# Side-chain mutations in a nanobody against a Nonomuraea helix-turn-helix protein

The target is a helix-turn-helix protein from Nonomuraea, possibly a single domain of it. Its site is largely helical, combining a nonpolar stretch near the N-terminus with a later segment of leucines and charged residues.

Target sequence: MTDPVRDAAACVAQALGITMAELTEIASTLSASDQPARSDGENLLLALGEIVRSEPSRYDLVDAAEAAKILGVSRSRLHLLAETKPDFPQQRYPHLAGKLWRRQDIDVFNGTWDRRVGRPPKTT

Starting nanobody (VHH, 116 residues): QVQLQESGGGLVQAGGSLRLSCVASGRTFSDLVSVWFRQAPGKERKFVAAIAGGTTFYAESVKGRFTISRDNAKNTVHLQMNSLKPEDTAVYYCHSVSVISLRAYWGKGTQVTVSS

Predicted structure:
């Protein structure tokens, strides 16, 4: 008998790069502390929710369209920046479908990169 | 304390769209992890899409066609289903867990039928 909630939790964990061992350990603390009966899968979903809630910047991801909007460039220009700028943020969770970055990393890059000459200008 | 009610199912031709809604009645519960499941006739219930925090996740079979979203002010989760195929025919269930109350909730399901 399969637990479809456990399958969902496993799929999400894999997509986020969270090990099932890590998730199971957090879930065990939740099941030990509460009286309402929940399935093992529901405890895993709660553990995922707690991880995402406690580390919101780690899992606040943007795709190419949103990253381009943040940087004020086209999607084509975004991909060129990602290929050619050595300080362009690293793609996160490359096992996920599509290209994803942390919003925080894109925000930092947006505040530092030089749009015209490829090097940041010094301000006086 | 919380009850989930799905709506928006129905009959649609292949290539069409439907928007499912799952409304949570009761007091506001923040930080839900919400999941849509579906169960085709004679099959086990399977994962479709999830939303946790602001991040969304999809089964491979629905990526690019379905979009999960949440309106926390209205305690509502949506599943926008585009480019529907006969294989999407199923009862769709809303499931939510609250990291605040540590409770889990299921809706009663809504039927989606996609004719060829």
């Amino acid at each position: 008998m399969t637990d479809p909630v456990r399958d969902a939790a496993a799929c999400v964990a894999q997509a986020l790069g969270i090990t099932m061992a890590e998730l199971t350990e957090i879930a065990s603390t939740l099941s030990a502390s509460d009286q309402p009966a929940r399935s093992d899968g529901e405890n895993l979903l709660l553990a995922l929710g707690e991880i995402v809630r406690s580390e919101p910047s780690r899992y606040d991801l943007v795709d190419a369209a949103e990253a381009a909007k943040i940087l004020g460039v086209s999607r084509s220009r975004l991909h060129l920046l990602a290929e050619t700028k050595p300080d362009f943020p690293q793609q996160r969770y490359p096992h996920l479908a599509g290209k994803l970055w942390r919003r925080q990393d894109i925000d930092v890059f947006n505040g530092t990169w030089d749009r015209r000459v490829g090097r940041p200008p010094k301000t006086t | 304390q919380v009850q989930l009610q799905e709506s928006g199912g129905g009959l649609v031709q292949a290539g069409g769209s439907l928007r499912l809604s799952c409304v949570a009645s009761g007091r506001t519960f923040s930080d839900l992890v919400s999941v849509w499941f579906r169960q085709a006739p004679g099959k086990e219930r399977k994962f479709v899409a999830a939303i946790a925090g602001g991040t969304t996740f999809y089964a491979e079979s629905v990526k690019g066609r379905f979009t999960i979203s949440r309106d926390n002010a209205k305690n509502t989760v949506h599943l926008q289903m585009n480019s529907l195929k006969p294989e999407d025919t199923a009862v769709y269930y809303c499931h939510s867990v609250s990291v605040i109350s540590l409770r889990a909730y299921w809706g009663k399901g809504t039927q989606v039928t996609v004719s060829s």

All complexes are modelled, and the binding outcomes are predictions drawn from them, not measurements. Numbering runs sequentially along each chain and follows no antibody scheme. Each trial mutates the parent sequence, meaning the best binder so far.

Initially, binder framework residues Phe37, Arg45, Phe47 and Trp106 cover target Pro4, Val5, Ala8 and Cys11. CDR2 lies further along that stretch, while CDR1 and CDR3 meet the target mainly between Arg38 and Arg53.

## Trial 1: V99A

V99A is predicted to bind worse than the parent sequence. Val99 in CDR3 rests against target Gly49 and Arg53, and with alanine the binder cannot be placed reliably. Glycine leaves room on a helix surface, and this parent may depend on valine's methyl groups to fill it.

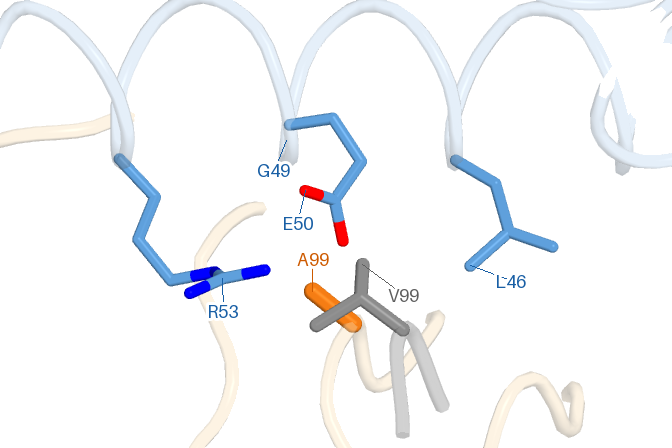
V99A beside target Gly49, Glu50 and Arg53, with the old side chain gray, the new one orange and target residues blue. The close-ups each come from a single predicted structure, whose polar contacts are dashed; the text counts only contacts that most of the models share.

## Trial 2: V35M/S98F/A104Y

Computed binding goes down with V35M/S98F/A104Y. In the parent sequence, Val35 in CDR1 contacts target Leu45, while in CDR3 Ser98 grazes target Leu46 and Ala104 meets target Glu42. All three replacements add bulk, suggesting crowding, but the variant has no dependable pose in which to check this.

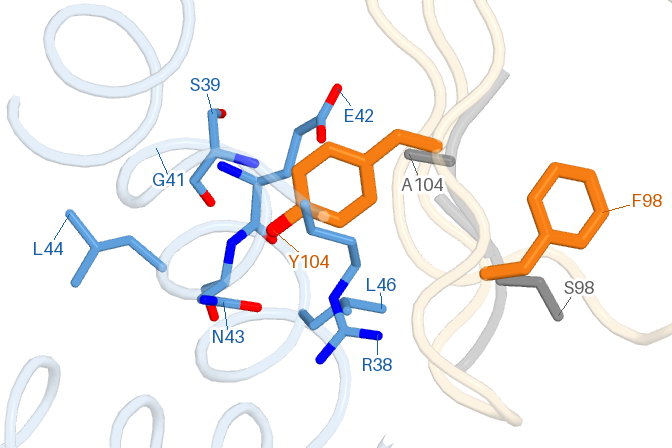
A104Y and S98F laid onto the earlier design's pose, near target Arg38, Glu42 and Leu46.

## Trial 3: A104Y

A104Y alone scores far below the parent sequence. Alanine sets just a methyl group against target Glu42, and the tyrosine variant has no well-defined binding mode. There is probably too little room for a ring. This mutation could account for the preceding loss, although the contacts do not explain why it costs more alone.

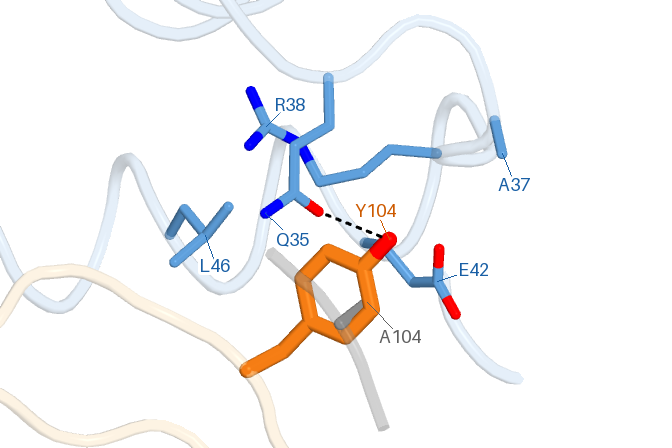
A104Y with target Arg38, Glu42 and Leu46.

## Trial 4: L102V/A104P

With L102V/A104P, the modelled interface deteriorates sharply. The backbone of binder Leu102 originally hydrogen-bonds to target Arg38, near the contact of binder Ala104 with target Glu42. The variant's placement is uncertain. Proline restricts the backbone and lacks an amide hydrogen, so it may distort CDR3, but its effect is not isolated.

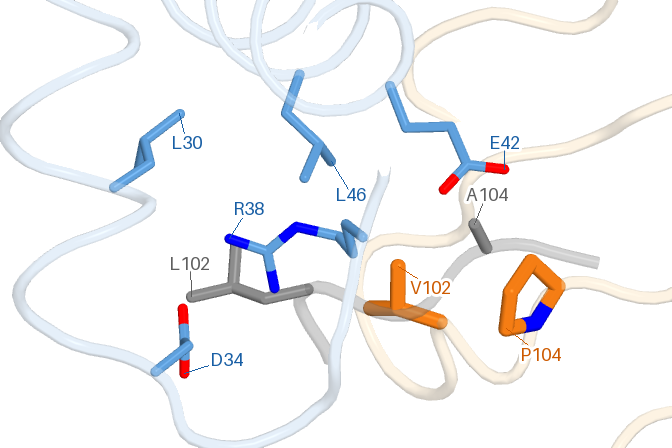
L102V/A104P laid onto the earlier design's pose, near target Arg38 and Glu42.

## Trial 5: V33Y/T55V/F57W

V33Y/T55V/F57W is far inferior by the score. Phe57 in CDR2 originally covers target Val12, Ala15 and Leu16. Val33 in CDR1 only brushes target Leu45 and Gly49, and Thr55 in CDR2 just reaches target Tyr59. The two enlarged side chains may not fit, though no reliable complex emerges. The starting design remains the parent sequence.

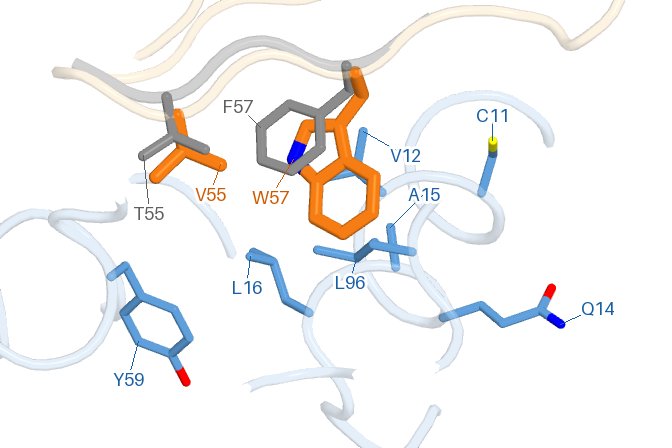
F57W and T55V laid onto the earlier design's pose, near target Val12, Ala15, Leu16 and Tyr59.

## Trial 6: F57I/L102V

F57I/L102V is predicted to bind better and becomes the parent sequence. Binder Ile57 keeps target Val12 and Ala15 and exchanges Leu16 for Cys11. Binder Val102 retains the hydrogen bond to target Arg38, which uses only its backbone. Binder Thr55 now meets target Leu16, and binder Val99 adds target Glu50. A compact, branched residue at 57 may seat better on this nonpolar helix than a ring, but either mutation could supply the gain.

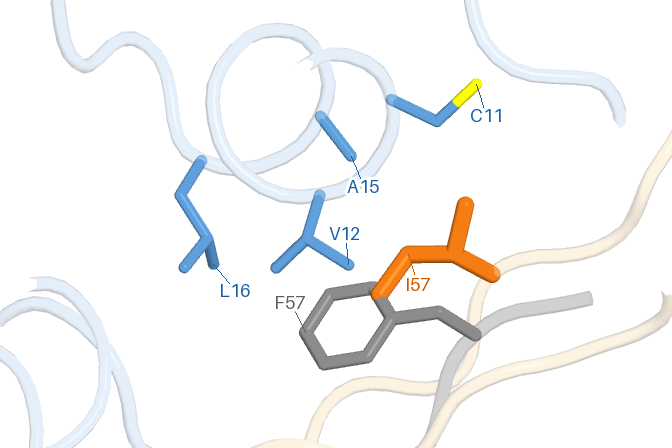
F57I with target Cys11, Val12, Ala15 and Leu16.

## Trial 7: I57L/V99L/A104H

Computed binding goes down steeply with I57L/V99L/A104H. In the parent sequence, binder Ile57 sits on the target's N-terminal helix, and Val99 and Ala104 on the later helical segment. The variant yields no trustworthy pose. The leucines move the side-chain branch outward, and histidine puts a ring beside target Glu42. The A104Y result makes histidine a plausible cause, without clearing the others.

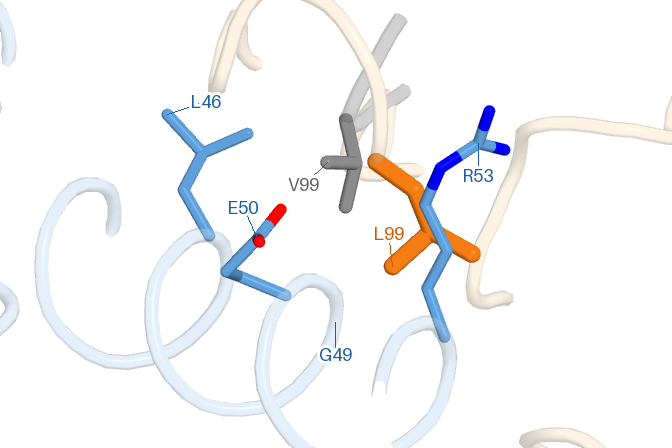
V99L laid onto the earlier design's pose, near target Gly49, Glu50 and Arg53.

## Trial 8: A50R

A50R is predicted to bind much worse. Ala50 in CDR2 lightly touches target Val12, and with arginine the model finds no convincing arrangement. A long, charged side chain is probably hard to accommodate against this hydrophobic surface, where it would have to shed its water.

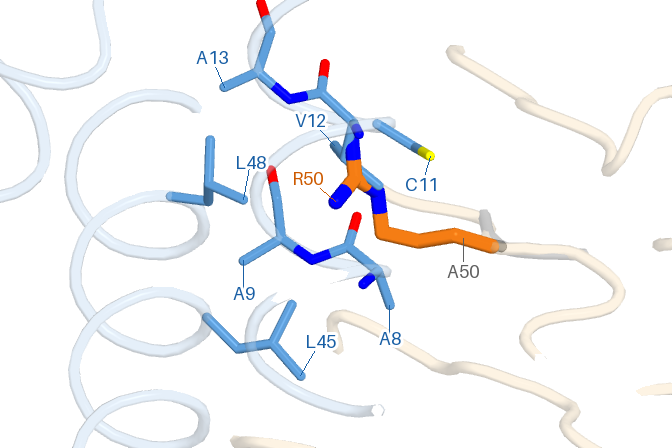
A50R laid onto the earlier design's pose, near target Val12, Leu45 and Leu48.

## Trial 9: S98A

S98A scores about level with the parent sequence and is not kept. Serine and alanine both skim target Leu46, so the hydroxyl appears dispensable. A new contact between binder Val33 and target Leu45 brings no evident benefit.

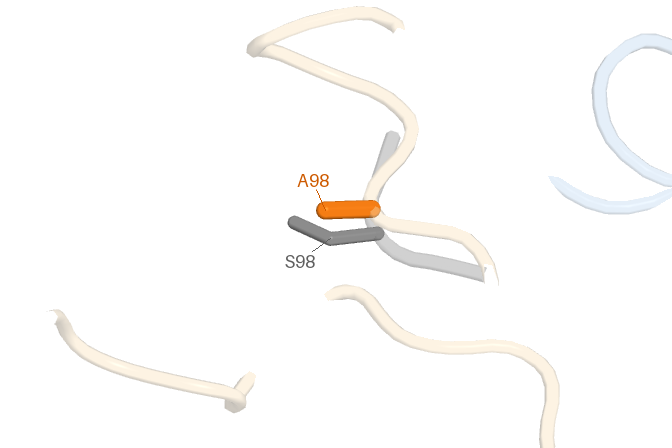
S98A, with no target residue close enough to be drawn.

## Trial 10: A52I

The modelled interface improves with A52I, which is carried forward. Alanine at this CDR2 position scarcely reaches target Val12 and Val52, whereas isoleucine nestles against target Leu16, Leu48 and Val52. The likely explanation is that it fills a vacant hydrophobic space, burying aliphatic surface on both partners.

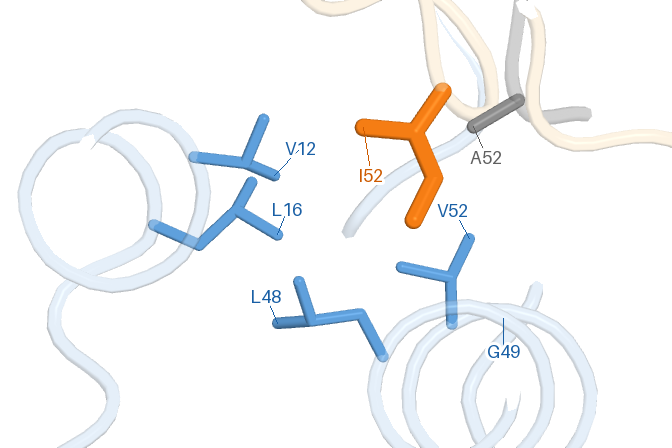
A52I with target Val12, Leu16, Leu48 and Val52.

## Trial 11: V99W

V99W scores below the parent sequence. Tryptophan preserves valine's contacts with target Gly49 and Arg53 but loses Glu50. The much larger indole gains no new partner, which suggests that its shape suits this part of the helix poorly.

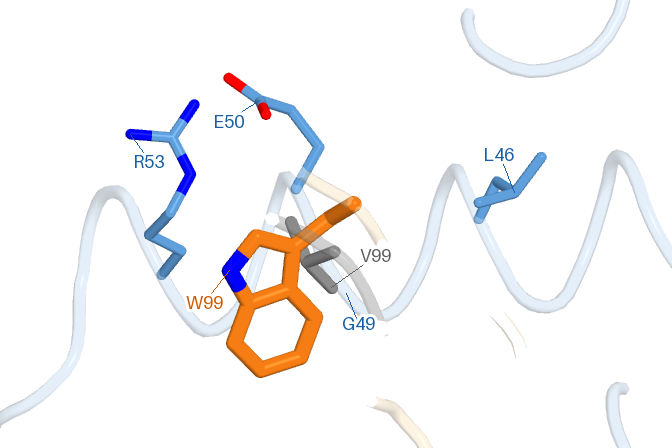
V99W with target Gly49, Glu50 and Arg53.

## Trial 12: T55V

T55V leaves computed binding essentially unchanged and is not adopted. Valine swaps threonine's hydroxyl for a methyl group and still lies against target Leu16, as their similar shapes would suggest. Binder Glu44 loses a hydrogen bond to target Thr2, and binder Ile52 loses target Leu16, without apparent net cost.

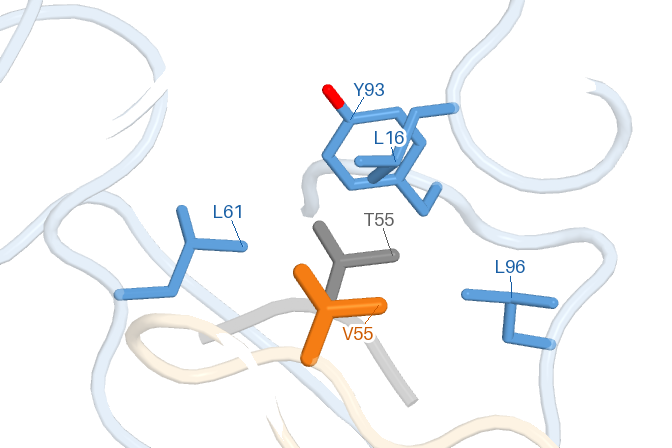
T55V with target Leu16, Leu61 and Leu96.

## Trial 13: G54V

G54V is predicted to bind about as well as the parent sequence, which stays in place. Gly54 in CDR2 forms a backbone-to-backbone hydrogen bond with target Tyr59. Valine instead makes a nonpolar contact with target Leu61, and binder Ile52 again parts from target Leu16. The gain and losses may roughly cancel.

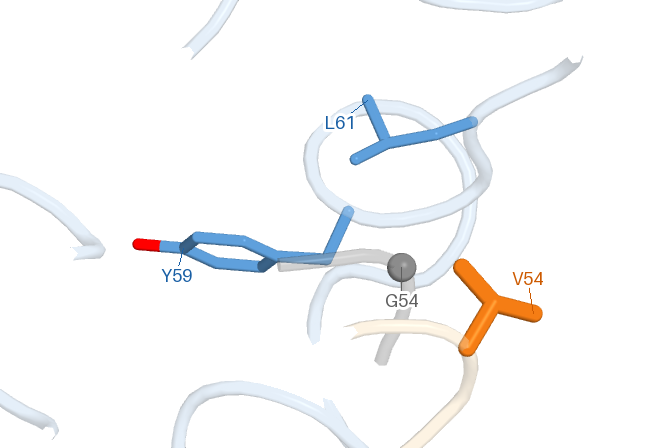
G54V with target Tyr59 and Leu61.

## Trial 14: Y58T/V97S/A104G

Y58T/V97S/A104G scores far below the parent sequence. Binder position 58, in CDR2, has no persistent target contact before or after. In CDR3, Val97 touches target Leu45 and Leu46, but serine keeps only Leu46, and Gly104 replaces alanine's packing against target Glu42 with a backbone hydrogen bond.

The binder also shifts. Its Val33, Phe47 and Ile57 gain target Leu45, Val12 and Leu16 respectively, while its Ile52 and Thr55 lose target Leu16 and its Val99 loses target Gly49. Reduced nonpolar packing by CDR3 plausibly outweighs the new contacts, though no mutation can be singled out.

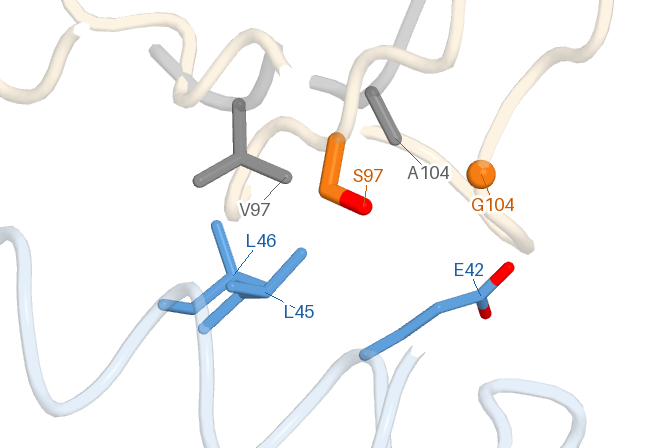
V97S and A104G with target Glu42, Leu45 and Leu46.

## Trial 15: A50Y/I52L/S101Y

A50Y/I52L/S101Y is inferior by the score. Binder Tyr50 turns a marginal contact with target Val12 into packing against Val12 and Leu45. Binder Leu52 keeps target Val52 and gains Gly49, but gives up Leu16 and Leu48. In CDR3, Ser101 grazes target Asp34, whereas tyrosine finds no stable partner. Losing isoleucine's fit may matter, but the three effects cannot be separated.

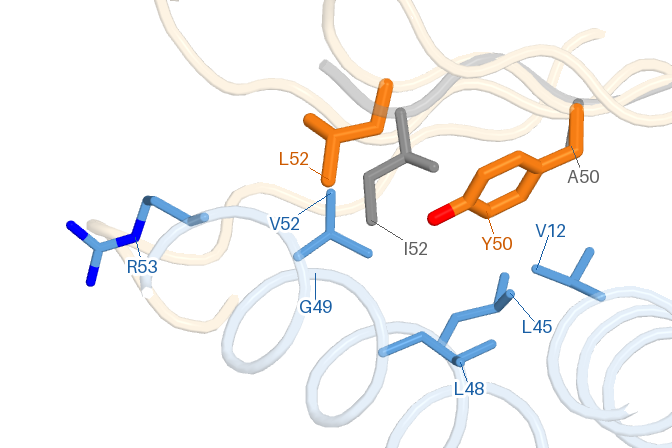
I52L and A50Y near target Val12, Leu45, Gly49 and Val52, with the old binder laid onto the new pose.

## Trial 16: G54V/T55V/V99A

Computed binding goes up with G54V/T55V/V99A, and all three mutations enter the parent sequence. In place of glycine's hydrogen bond to target Tyr59, binder Val54 contacts target loop residues Leu61, Val62, Asp63 and Leu100. Binder Val55 stays on target Leu16, although binder Ile52 leaves it. Binder Ala99 keeps target Gly49 and Glu50, while the neighbouring Ile100 takes over target Arg53.

Singly, G54V and T55V are neutral, and V99A is unfavourable in the starting design, so the effects appear to depend on context. Together they may let CDR2 settle further onto the target loops, with binder Ile100 compensating for the shorter residue at 99.

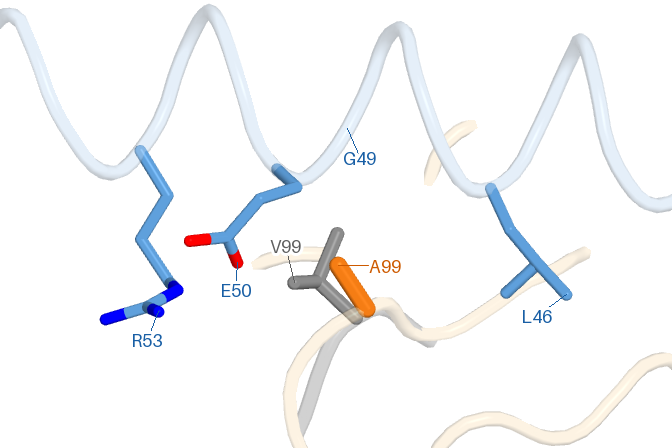
V99A with target Leu46, Gly49, Glu50 and Arg53.

## Trial 17: I52H/V55L/V102F

I52H/V55L/V102F is predicted to bind worse and is set aside. Binder His52 still touches target Val52, and binder Leu55 adds target Leu61 to Leu16. Binder Phe102 reaches target Leu30 while keeping the backbone bond to Arg38. However, binder Val54, Ala99 and Ile100 lose target Val62, Glu50 and Arg53 respectively. The added bulk may displace these neighbours, or polar histidine may suit its aliphatic surroundings poorly.

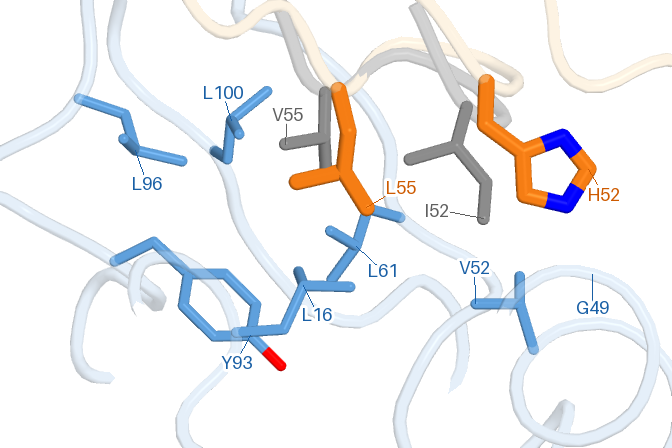
V55L and I52H with target Leu16, Val52 and Leu61.

## The resulting design: A52I/G54V/T55V/F57I/V99A/L102V

The best design overall comes from trial 16. It is predicted to bind far better than the starting nanobody, and its interface is modelled with confidence.

Final sequence: QVQLQESGGGLVQAGGSLRLSCVASGRTFSDLVSVWFRQAPGKERKFVAAIIGVVTIYAESVKGRFTISRDNAKNTVHLQMNSLKPEDTAVYYCHSVSAISVRAYWGKGTQVTVSS

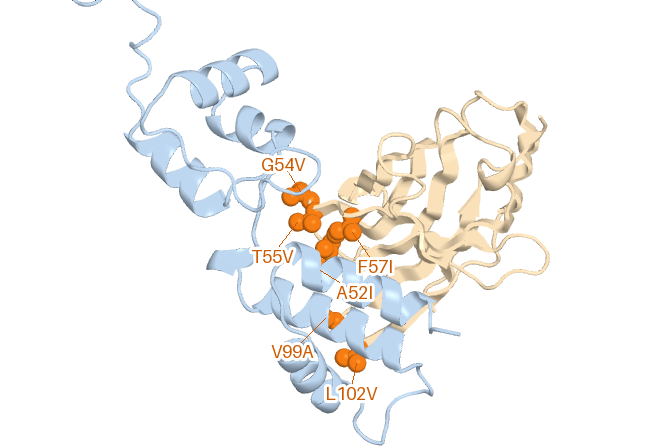
The whole final complex, with the target pale blue, the binder pale orange and side chains that differ from the start as orange spheres.

The predictions favour a mostly hydrophobic binding face. On the target's N-terminal helix, binder Phe37, Arg45 and Phe47 provide packing, while binder His95 and Trp106 bridge target Val5 and Glu42, the tryptophan hydrogen-bonding to the glutamate. These positions are never varied, so their preferences are untested.

In CDR2, the favoured side chains are compact, branched and aliphatic: Ile52 against target Val52, Val54 against the target loops, Val55 against target Leu16, and Ile57 against target Cys11, Val12 and Ala15. Only the benefit of Ile52 is shown in isolation.

Along the later helical segment, binder Val33, Val35 and Val97 cover target Leu45, and the backbone of binder residue 102 holds target Arg38. The predictions favour keeping alanine at binder position 104 and a small nonpolar residue at 99, where alanine succeeds only alongside the other retained mutations, with Ile100 covering target Arg53. They argue most directly against tyrosine at 104, arginine at 50 and tryptophan at 99. More tentatively, because the evidence comes from combined mutations, they disfavour other replacements at 104, serine at 97, tryptophan at 57, and leucine or histidine at 52.